The target was a type II toxin-antitoxin system VapC family toxin from Chloroflexota.

Target sequence: MTRYLSDTHTLLWYVTANPALTAATRAVIQDRENQVFISAASIWEISIKQRLGKMSPLPEEPDQLLSNAGLLKLDITVEHAMLAGQLPLLHRDPFDRMLVAQAQIENLILITHDEDIGKYDVPTLWL

Starting minibinder: QQREMSEVEMAILAIRFFIRQIRQARRLKERYGDDLSEAAVEKYYDQYSRMFDAVFDAIRRQSPGPSPLLARLFRAMKSLFKRFLLRLFRR

Here is the predicted structure of the unmutated complex.
């Protein structure tokens, strides 16, 4: 059983069936042998973008959406926040730095198309 | 719903995944250099070895039949990655 953390774009592409998510990567997320987590940081980022008019409303409330999709929730801890704040600014997006910190602390493989995240000490997957 | 992948398409995915892992390991060496202990390098190899197996299974499931060439490719890539890591972080 392999444990993954999805980035925000991957979550959105998954729940909207967007073809930007490759079939091979979608298969990893759909595989019952895998655990795929969604960070509260991704939900926070989505909420901001919706408020700014940059994103349509999600079809369901976040808890329901994740549960129906078979996705697990990952809360942000004080430890996550401290590490995220200490990461070098190799990636300017603070939400992505939080995901990196959480993946490092929780030993998760980060599902992301973003090669700039690969500059951090975290294993990444994109097929 | 899901289209079948040719053996060539599966190999391309596998090679692209391998190249991404090589690039990431080089960036870790550039950033942390000799600060990584032997135990940390072993942890990286173990983690990526399990990830290679998971990726192989994910790619293989997108084909209806056995994929013996893909299996050989993945074993070769795992062996190459191990040797690469040992050279990259050797003092």
């Amino acid at each position: 059983m392999t444990r993954y953390l999805s980035d925000t774009h991957t979550l959105l592409w998954y729940v909207t069936a967007n073809p930007a998510l490759t079939a091979a990567t979608r298969a990893v997320i759909q595989d019952r042998e895998n655990q795929v987590f969604i960070s509260a940081a991704s939900i926070w980022e989505i909420s901001i973008k919706q408020r700014l008019g940059k994103m349509s409303p999600l079809p369901e409330e976040p808890d329901q959406l994740l549960s129906n999709a078979g996705l697990l929730k990952l809360d942000i801890t004080v430890e996550h926040a401290m590490l995220a704040g200490q990461l070098p600014l190799l990636h300017r997006d603070p939400f992505d730095r939080m995901l990196v910190a959480q993946a490092q602390i929780e030993n998760l493989i980060l599902i992301t198309h973003d090669e700039d995240i690969g500059k951090y000490d975290v294993p990444t997957l994109w097929l | 719903q899901q289209r079948e992948m040719s053996e060539v398409e599966m190999a391309i995915l596998a090679i692209r995944f391998f190249i991404r892992q090589i690039r990431q390991a080089r960036r870790l060496k550039e950033r942390y250099g000799d600060d990584l202990s032997e135990a940390a390098v072993e942890k990286y190899y173990d983690q990526y070895s399990r990830m290679f197996d998971a990726v192989f299974d994910a790619i293989r499931r997108q084909s209806p039949g056995p994929s013996p060439l893909l299996a050989r490719l993945f074993r070769a890539m795992k062996s190459l990655f191990k040797r690469f890591l040992l050279r990259l972080f050797r003092r």

None of these binders was made or tested, so all structures and binding effects are predictions.

## Design 1

Binder helix 2 received arginine in place of Lys43 and serine in place of Ala54. The starting binder had no reliable pose from which to read contacts. This variant was predicted to bind far more strongly, and it became the working design.

Ser54 packed against target Thr2 and Tyr4 and hydrogen-bonded to Tyr4 and Asn34, while Arg43 made no lasting contact. That suggested a site suited to a small hydroxyl side chain, although neither replacement was tried alone.

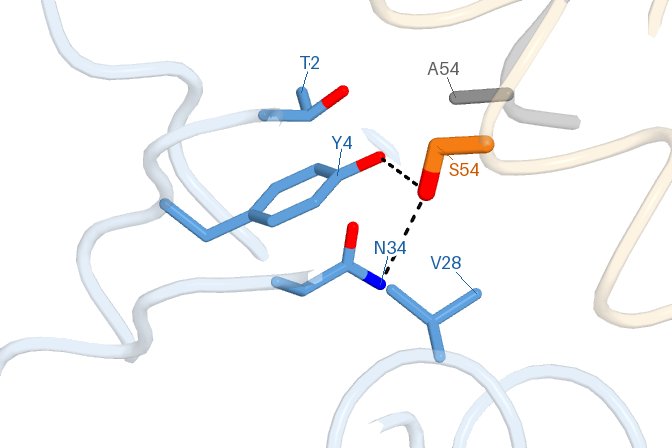
Serine (orange) in place of binder Ala54 (gray), with target Thr2, Tyr4, Val28 and Asn34 in blue. These views use one predicted model apiece and draw its polar contacts as dashes; the text follows the consensus of the predictions, so the two can differ.

## Design 2

Threonine went in place of binder Ser54, the partner of target Thr2, Tyr4 and Asn34. Compared with the working design, this binder showed a predicted loss of affinity, so serine stayed.

Thr54 hydrogen-bonded to target Thr2 and Tyr4 and reached Val28, but the Asn34 bond vanished, as did contacts from binder Arg50, Val55 and Ala58. The extra methyl group may have nudged the helix out of position.

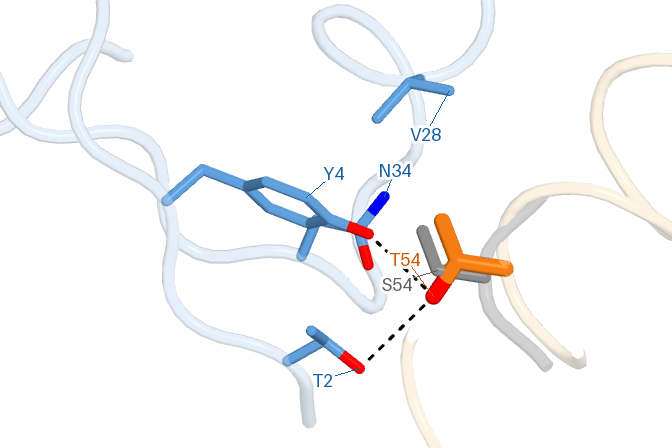
Threonine in place of binder Ser54, with target Thr2, Tyr4, Val28 and Asn34.

## Design 3

The binder took methionine in place of Leu36, a loop residue grazing target Asp121, and histidine in place of Tyr48, which rested on target Pro123. Engineered into the working design, the pair loosened predicted binding and was dropped.

His48 still met Pro123, Met36 held no contact, and binder Leu13 and Val55 left target Leu127 and Leu125. The local contacts did not explain those more distant losses.

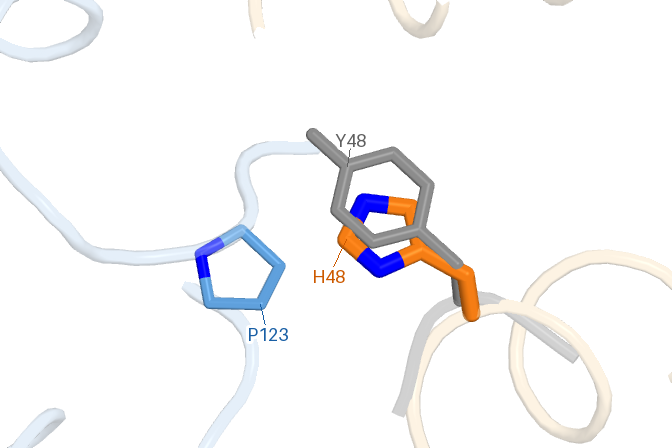
Histidine in place of binder Tyr48, with target Pro123.

## Design 4

This binder had asparagine in place of Arg20, glutamate in place of Gln24, isoleucine in place of Arg43 and phenylalanine in place of Tyr44. Arg20 had brushed target Trp126, Gln24 had hydrogen-bonded to target Thr124 and the Val122 backbone, and Tyr44 had touched target Pro123. Arg43 had no regular partner. With these replacements, the binder was expected to bind far less tightly, and none was kept.

No reliable pose remained. Glutamate cannot donate hydrogen bonds as glutamine does, which was one possible cause among several.

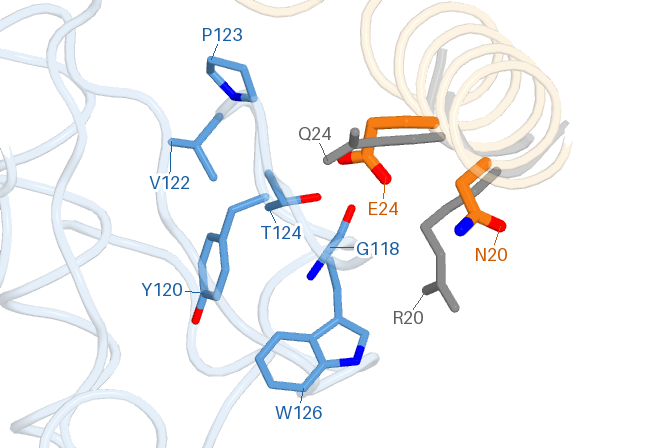
Glutamate in place of binder Gln24 and asparagine in place of Arg20, with target Val122, Thr124 and Trp126.

## Design 5

Next came isoleucine in place of binder Leu13, aspartate in place of Arg50, alanine in place of Arg61 and valine in place of Gln62. Leu13 had packed against target Leu127, the Arg50 backbone had hydrogen-bonded to target Thr2, Arg61 had formed a salt bridge with target Asp31, and Gln62 had skimmed target Ala23, Ala24 and Ala27. The variant was predicted to bind less strongly and was set aside.

Ile13 and Asp50 kept the old contacts and Val62 settled on Ala23, but Ala61 only grazed Ala27. Losing the salt bridge plausibly contributed, despite new contacts from binder Arg27 and Arg31.

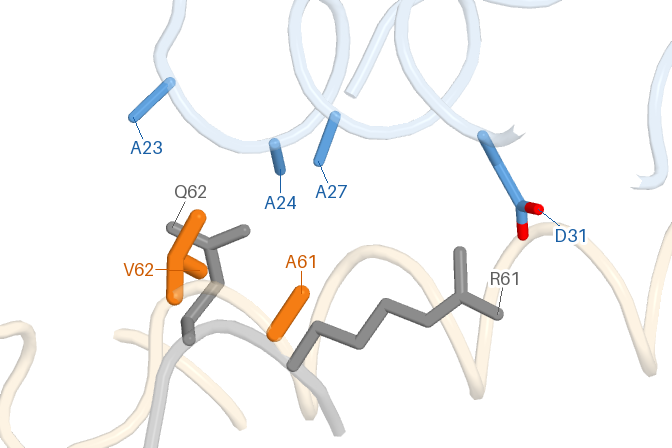
Valine in place of binder Gln62 and alanine in place of Arg61, with target Ala23, Ala24, Ala27 and Asp31.

## Design 6

On binder helix 1, tryptophan went in place of Leu13, which lay against target Leu127. Relative to the working design, this binder showed a large loss of computed affinity, and leucine was retained.

The binder adopted a different pose, with Trp13 against target Asp121. The indole was presumably too bulky for the original site.

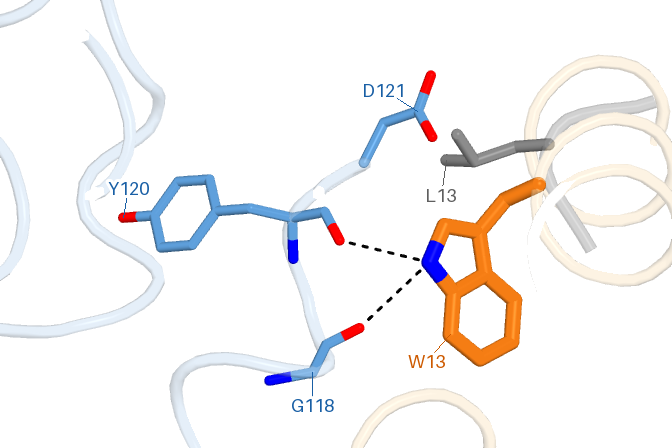
Tryptophan in place of binder Leu13, with the old binder laid onto the new pose near target Gly118, Tyr120 and Asp121.

## Design 7

Arginine went in place of binder Asp57, which sat near another negative charge, target Asp31. Built into the working design, the replacement tightened predicted binding and was carried forward.

Arg57 formed salt bridges with target Asp31 and Glu33, packed against Glu33 and hydrogen-bonded to Asn34. Binder Gln24 also gained contact with target Pro123. This single replacement most likely worked by turning repulsion into attraction at an acidic loop.

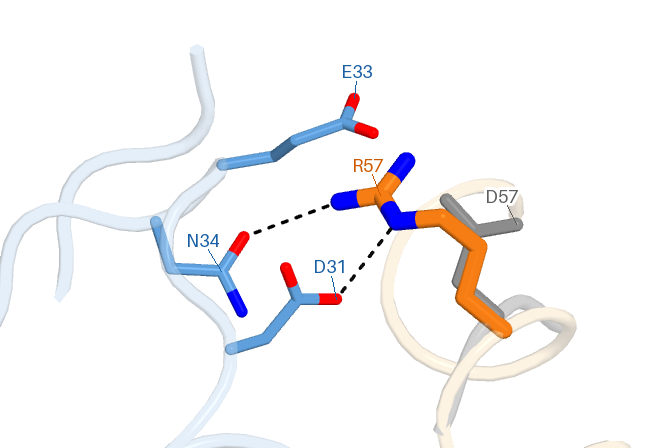
Arginine in place of binder Asp57, with target Asp31, Glu33 and Asn34.

## Design 8

The binder received alanine in place of Leu13 and glutamate in place of Arg20. Leu13 had touched target Leu127. In this working design, Arg20 lay against target Trp126 and hydrogen-bonded to Thr124 and the backbones of Thr112 and Trp126. With both replacements, the binder was expected to bind much less tightly, and they were discarded.

Neither new residue held a contact, and binder Gln24, Ser54 and Val55 lost interactions too. Alanine was probably too short and glutamate unable to replace arginine's hydrogen-bond donors, but their effects were not separated.

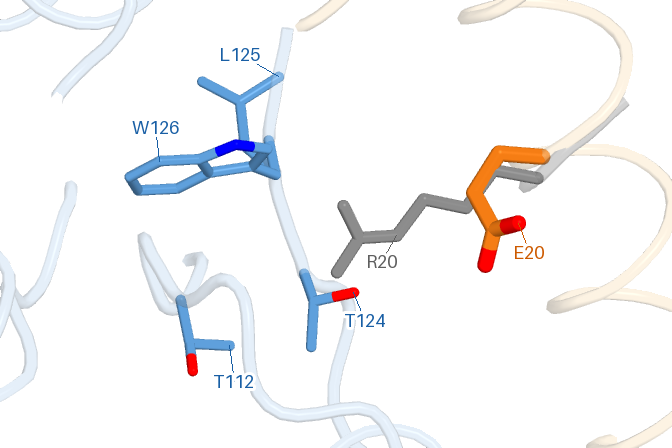
Glutamate in place of binder Arg20, with target Thr112, Thr124, Leu125 and Trp126.

## Design 9

Glycine went in place of binder Leu28 and lysine in place of Tyr32, both of which had leaned on target Asp121. The variant was predicted to bind about as strongly, and the working design stood.

Gly28 scarcely reached Asp121, while Lys32 formed a salt bridge with it. Binder Arg27 gained contacts with target Gly118 and Lys119, but binder Gln24 lost those with target Val122 and Pro123. The gains and losses may have cancelled.

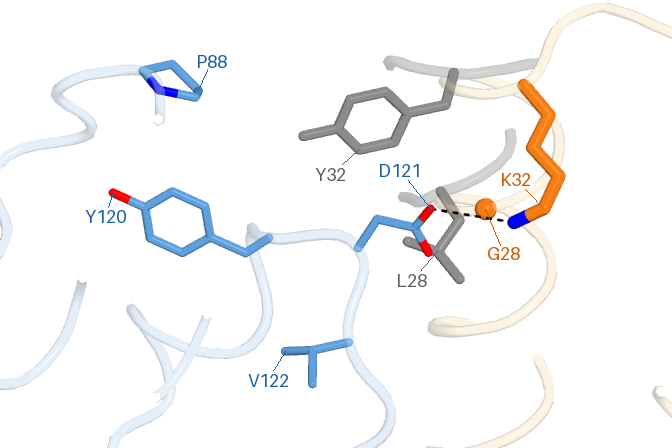
Lysine in place of binder Tyr32 and glycine in place of Leu28, with target Tyr120, Asp121 and Val122.

## Design 10

Leucine went in place of binder Phe17, whose ring covered target Leu125 and Leu127. Against the working design, this binder showed a large predicted drop in affinity, so phenylalanine stayed.

Leu17 reached only Leu127. Binder Gln47 and Arg50 lost hydrogen bonds, and new contacts, including a salt bridge from binder Arg27 to target Glu115, did not compensate. The ring's breadth was apparently needed to span both leucines.

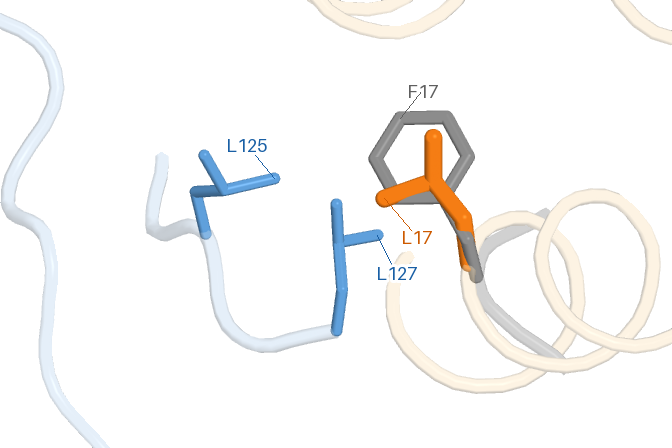
Leucine in place of binder Phe17, with target Leu125 and Leu127.

## Design 11

Binder helix 2 took alanine in place of Gln47 and threonine in place of Met51. Gln47 had hydrogen-bonded to the target's Asn107 backbone and touched Ile109 and Pro123, while Met51 had bridged target Ile109 and Leu125. Introduced into the working design, the pair greatly loosened modelled binding and was rejected.

Ala47 kept only Pro123 and Thr51 only Ile109. Both side chains seemed too short for this surface, though either could have dominated the loss.

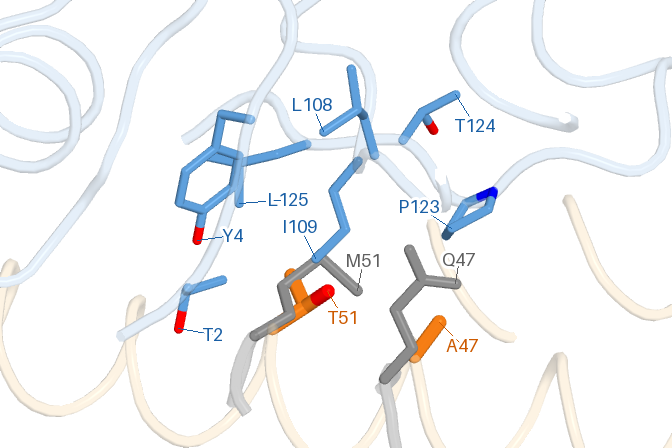
Threonine in place of binder Met51 and alanine in place of Gln47, with target Ile109, Pro123 and Leu125.

## Design 12

This binder carried arginine in place of Tyr44, leucine in place of Tyr48, valine in place of Gln62 and phenylalanine in place of Leu70. Tyr44 had hydrogen-bonded to target Asp121, Tyr48 had rested on target Pro123, and Gln62 on target Ala23 and Ala24. Leu70, on helix 3, had no lasting target contact. With these replacements, the binder was expected to bind more tightly, and it became the working design.

Arg44 formed a salt bridge with Asp121, and Val62 gave both alanines a nonpolar partner. Leu48 only brushed Pro123, and Phe70 stayed off the interface. The charge pair and the valine were plausible contributors, but neither was isolated.

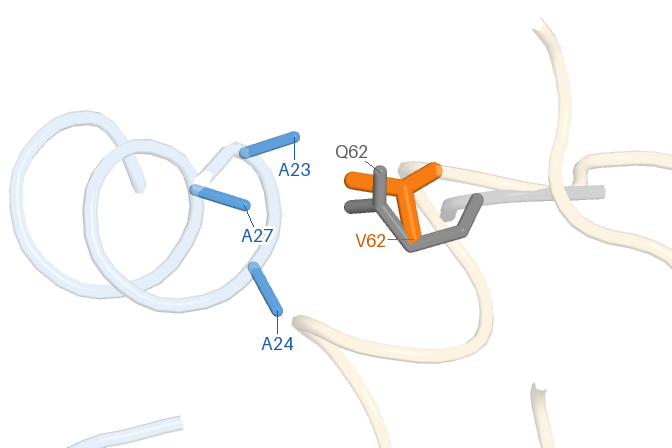
Valine in place of binder Gln62, with target Ala23, Ala24 and Ala27.

## Design 13

Leucine went in place of binder Gln21, which hydrogen-bonded to the target's Thr124 backbone, and aspartate in place of Arg50, whose backbone bonded to target Thr2. This variant was predicted to bind less strongly and was not kept.

Leu21 had no stable contact. Asp50 kept the backbone bond and packed against Thr2, while binder Ser54 lost its packing there. Removing the glutamine amide may have hurt, but so may Asp50, since both designs carrying it fared worse.

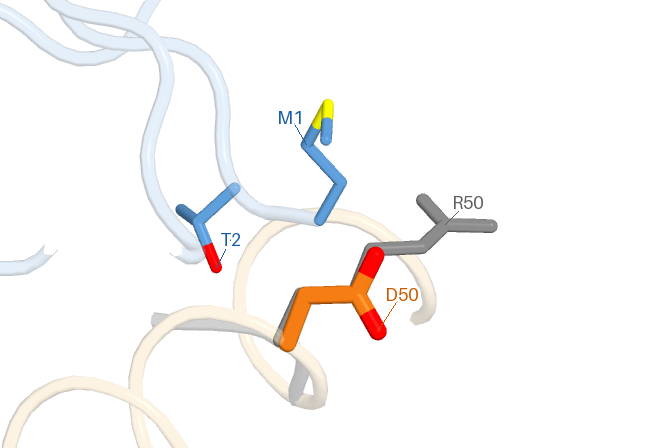
Aspartate in place of binder Arg50, with target Met1 and Thr2.

## Design 14

The binder received glutamate in place of Arg20, serine in place of Leu36, lysine in place of Arg44 and leucine in place of Ala58. By now Arg20 only grazed target Trp126 and Leu36 had no partner. Arg44 paired with target Asp121, and Ala58 sat against target Ala27 and Val28. Compared with the working design, this binder showed a large loss of predicted affinity and was dropped.

Lys44 preserved the salt bridge, and Glu20 and Ser36 held no contacts. Leu58 shifted to target Ala24 and Ala27, while binder Gln21, Ser54 and Val62 lost interactions. Leucine may have crowded a close fit, although Glu20 had also featured in an earlier large loss.

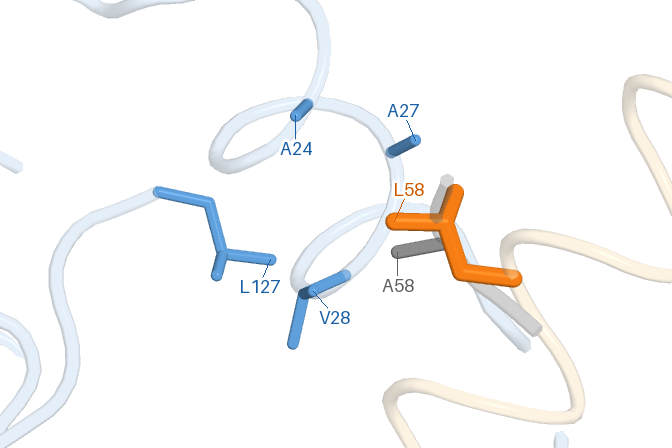
Leucine in place of binder Ala58, with target Ala24, Ala27, Val28 and Leu127.

## Design 15

Glutamate went in place of binder Gln2, a loop residue without a consistent target contact. Engineered into the working design, the replacement roughly preserved predicted binding and was not adopted.

Glu2 found no partner either, so its charge probably lay too far away to matter.

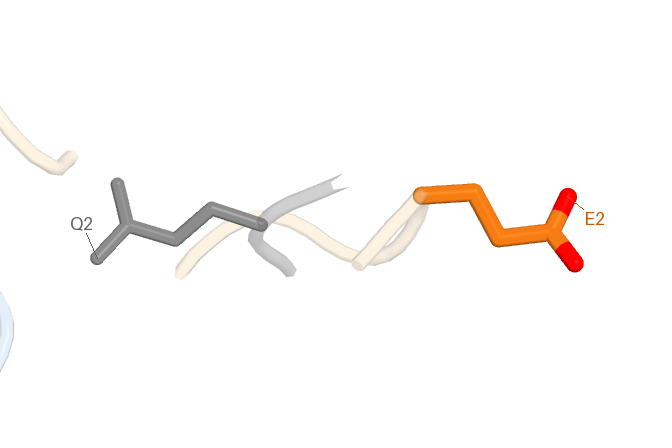
Glutamate in place of binder Gln2, with the old binder laid onto the new pose and no target residue close enough to draw.

## Design 16

Glutamine went in place of binder Ser54, which nestled against target Thr2 and Tyr4 and hydrogen-bonded to Tyr4 and Asn34. With glutamine, the binder was expected to bind less tightly, so serine remained.

Gln54 made only glancing contacts. Binder Arg50 lost its bond to target Thr2, and binder Arg57 lost its packing against target Glu33 and its bond to Asn34. As with threonine, polarity apparently could not make up for extra size.

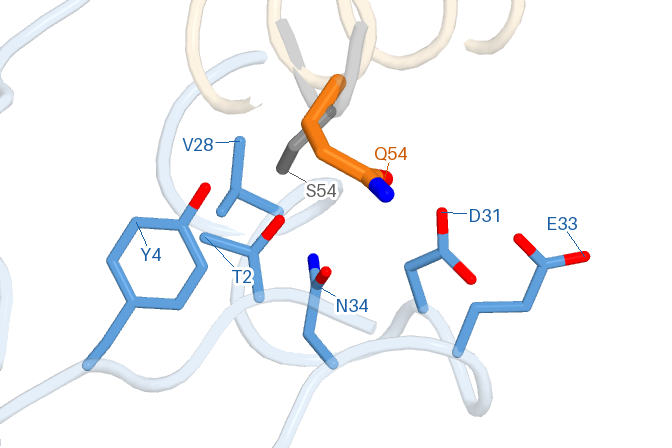
Glutamine in place of binder Ser54, with target Thr2, Tyr4, Asp31, Glu33 and Asn34.

## Design 17

This binder had tryptophan in place of Phe17, arginine in place of Met51, tyrosine in place of Ser54 and asparagine in place of Val62. On the target, Phe17 had covered Leu125 and Leu127, Met51 had met Ile109 and Leu125, Ser54 had engaged Thr2, Tyr4 and Asn34, and Val62 had touched Ala23 and Ala24. The variant was predicted to bind far less strongly and was discarded.

It could not be placed reliably on the target. A charge on the hydrophobic patch and a ring in serine's small site were likely liabilities, though no single cause could be assigned.

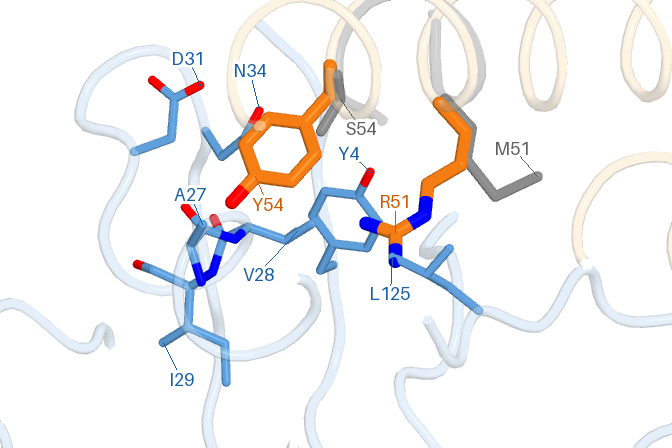
Arginine in place of binder Met51 and tyrosine in place of Ser54, laid onto the earlier pose near target Tyr4, Val28, Asn34 and Leu125.

## Design 18

Asparagine went in place of binder Asp34 and glutamine in place of Asp46, neither of which held a target contact. Relative to the working design, this binder showed essentially no change in computed affinity and was not adopted.

Both amides also stayed off the interface, suggesting that these two charges mattered little.

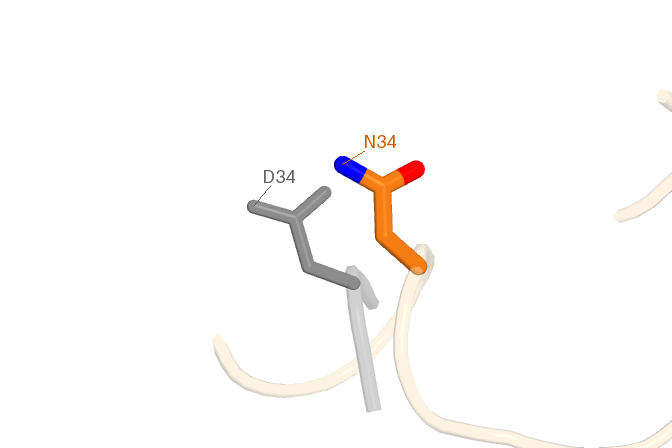
Asparagine in place of binder Asp34, with no target residue close enough to draw.

## What the predictions favored

Design 12 was the best overall, with a confidently modelled interface and far stronger predicted binding than the start. It carried the new residues Arg43, Arg44, Leu48, Ser54, Arg57, Val62 and Phe70.

Final sequence: QQREMSEVEMAILAIRFFIRQIRQARRLKERYGDDLSEAAVERRYDQLSRMFDSVFRAIRRVSPGPSPLFARLFRAMKSLFKRFLLRLFRR

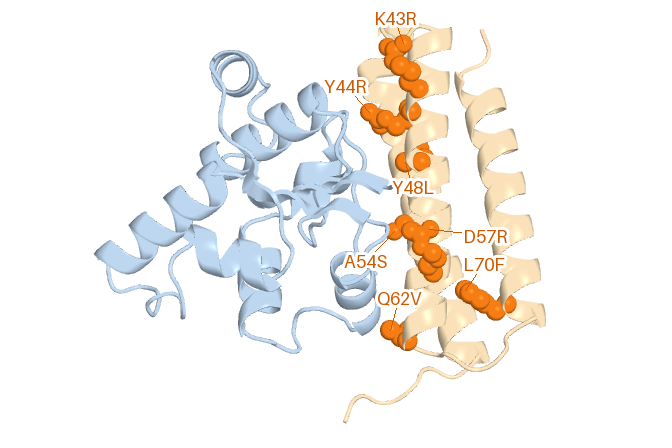
The final complex, with the target pale blue, the binder pale orange and side chains that differ from the start as orange spheres.

The predictions favored a hydrophobic center, with binder Leu13, Phe17, Met51 and Val55 covering target Ile109, Leu125 and Leu127. Size mattered in both directions: tryptophan at binder position 13 and leucine at 17 were each strongly disfavored. Position 54 called for a small hydroxyl side chain facing target Thr2, Tyr4 and Asn34, with serine beating threonine and glutamine.

Around that center, the predictions favored positive charge opposite target acids, most clearly binder Arg57 against target Asp31 and Glu33. Combined replacements gave weaker support for binder Arg44 against target Asp121, for binder Gln21, Gln24 and Gln47 as hydrogen-bond partners of the target backbone, and for compact, nonpolar Ala58 and Val62 against the target's alanine-rich helix.

The binder features to avoid were extra bulk at 54, a large ring at 13, a smaller side chain at 17 and an acid at 57. Less certainly, the predictions also argued against bulk at 58, a short or charged residue at 51, and acids at 20, 24 and 50.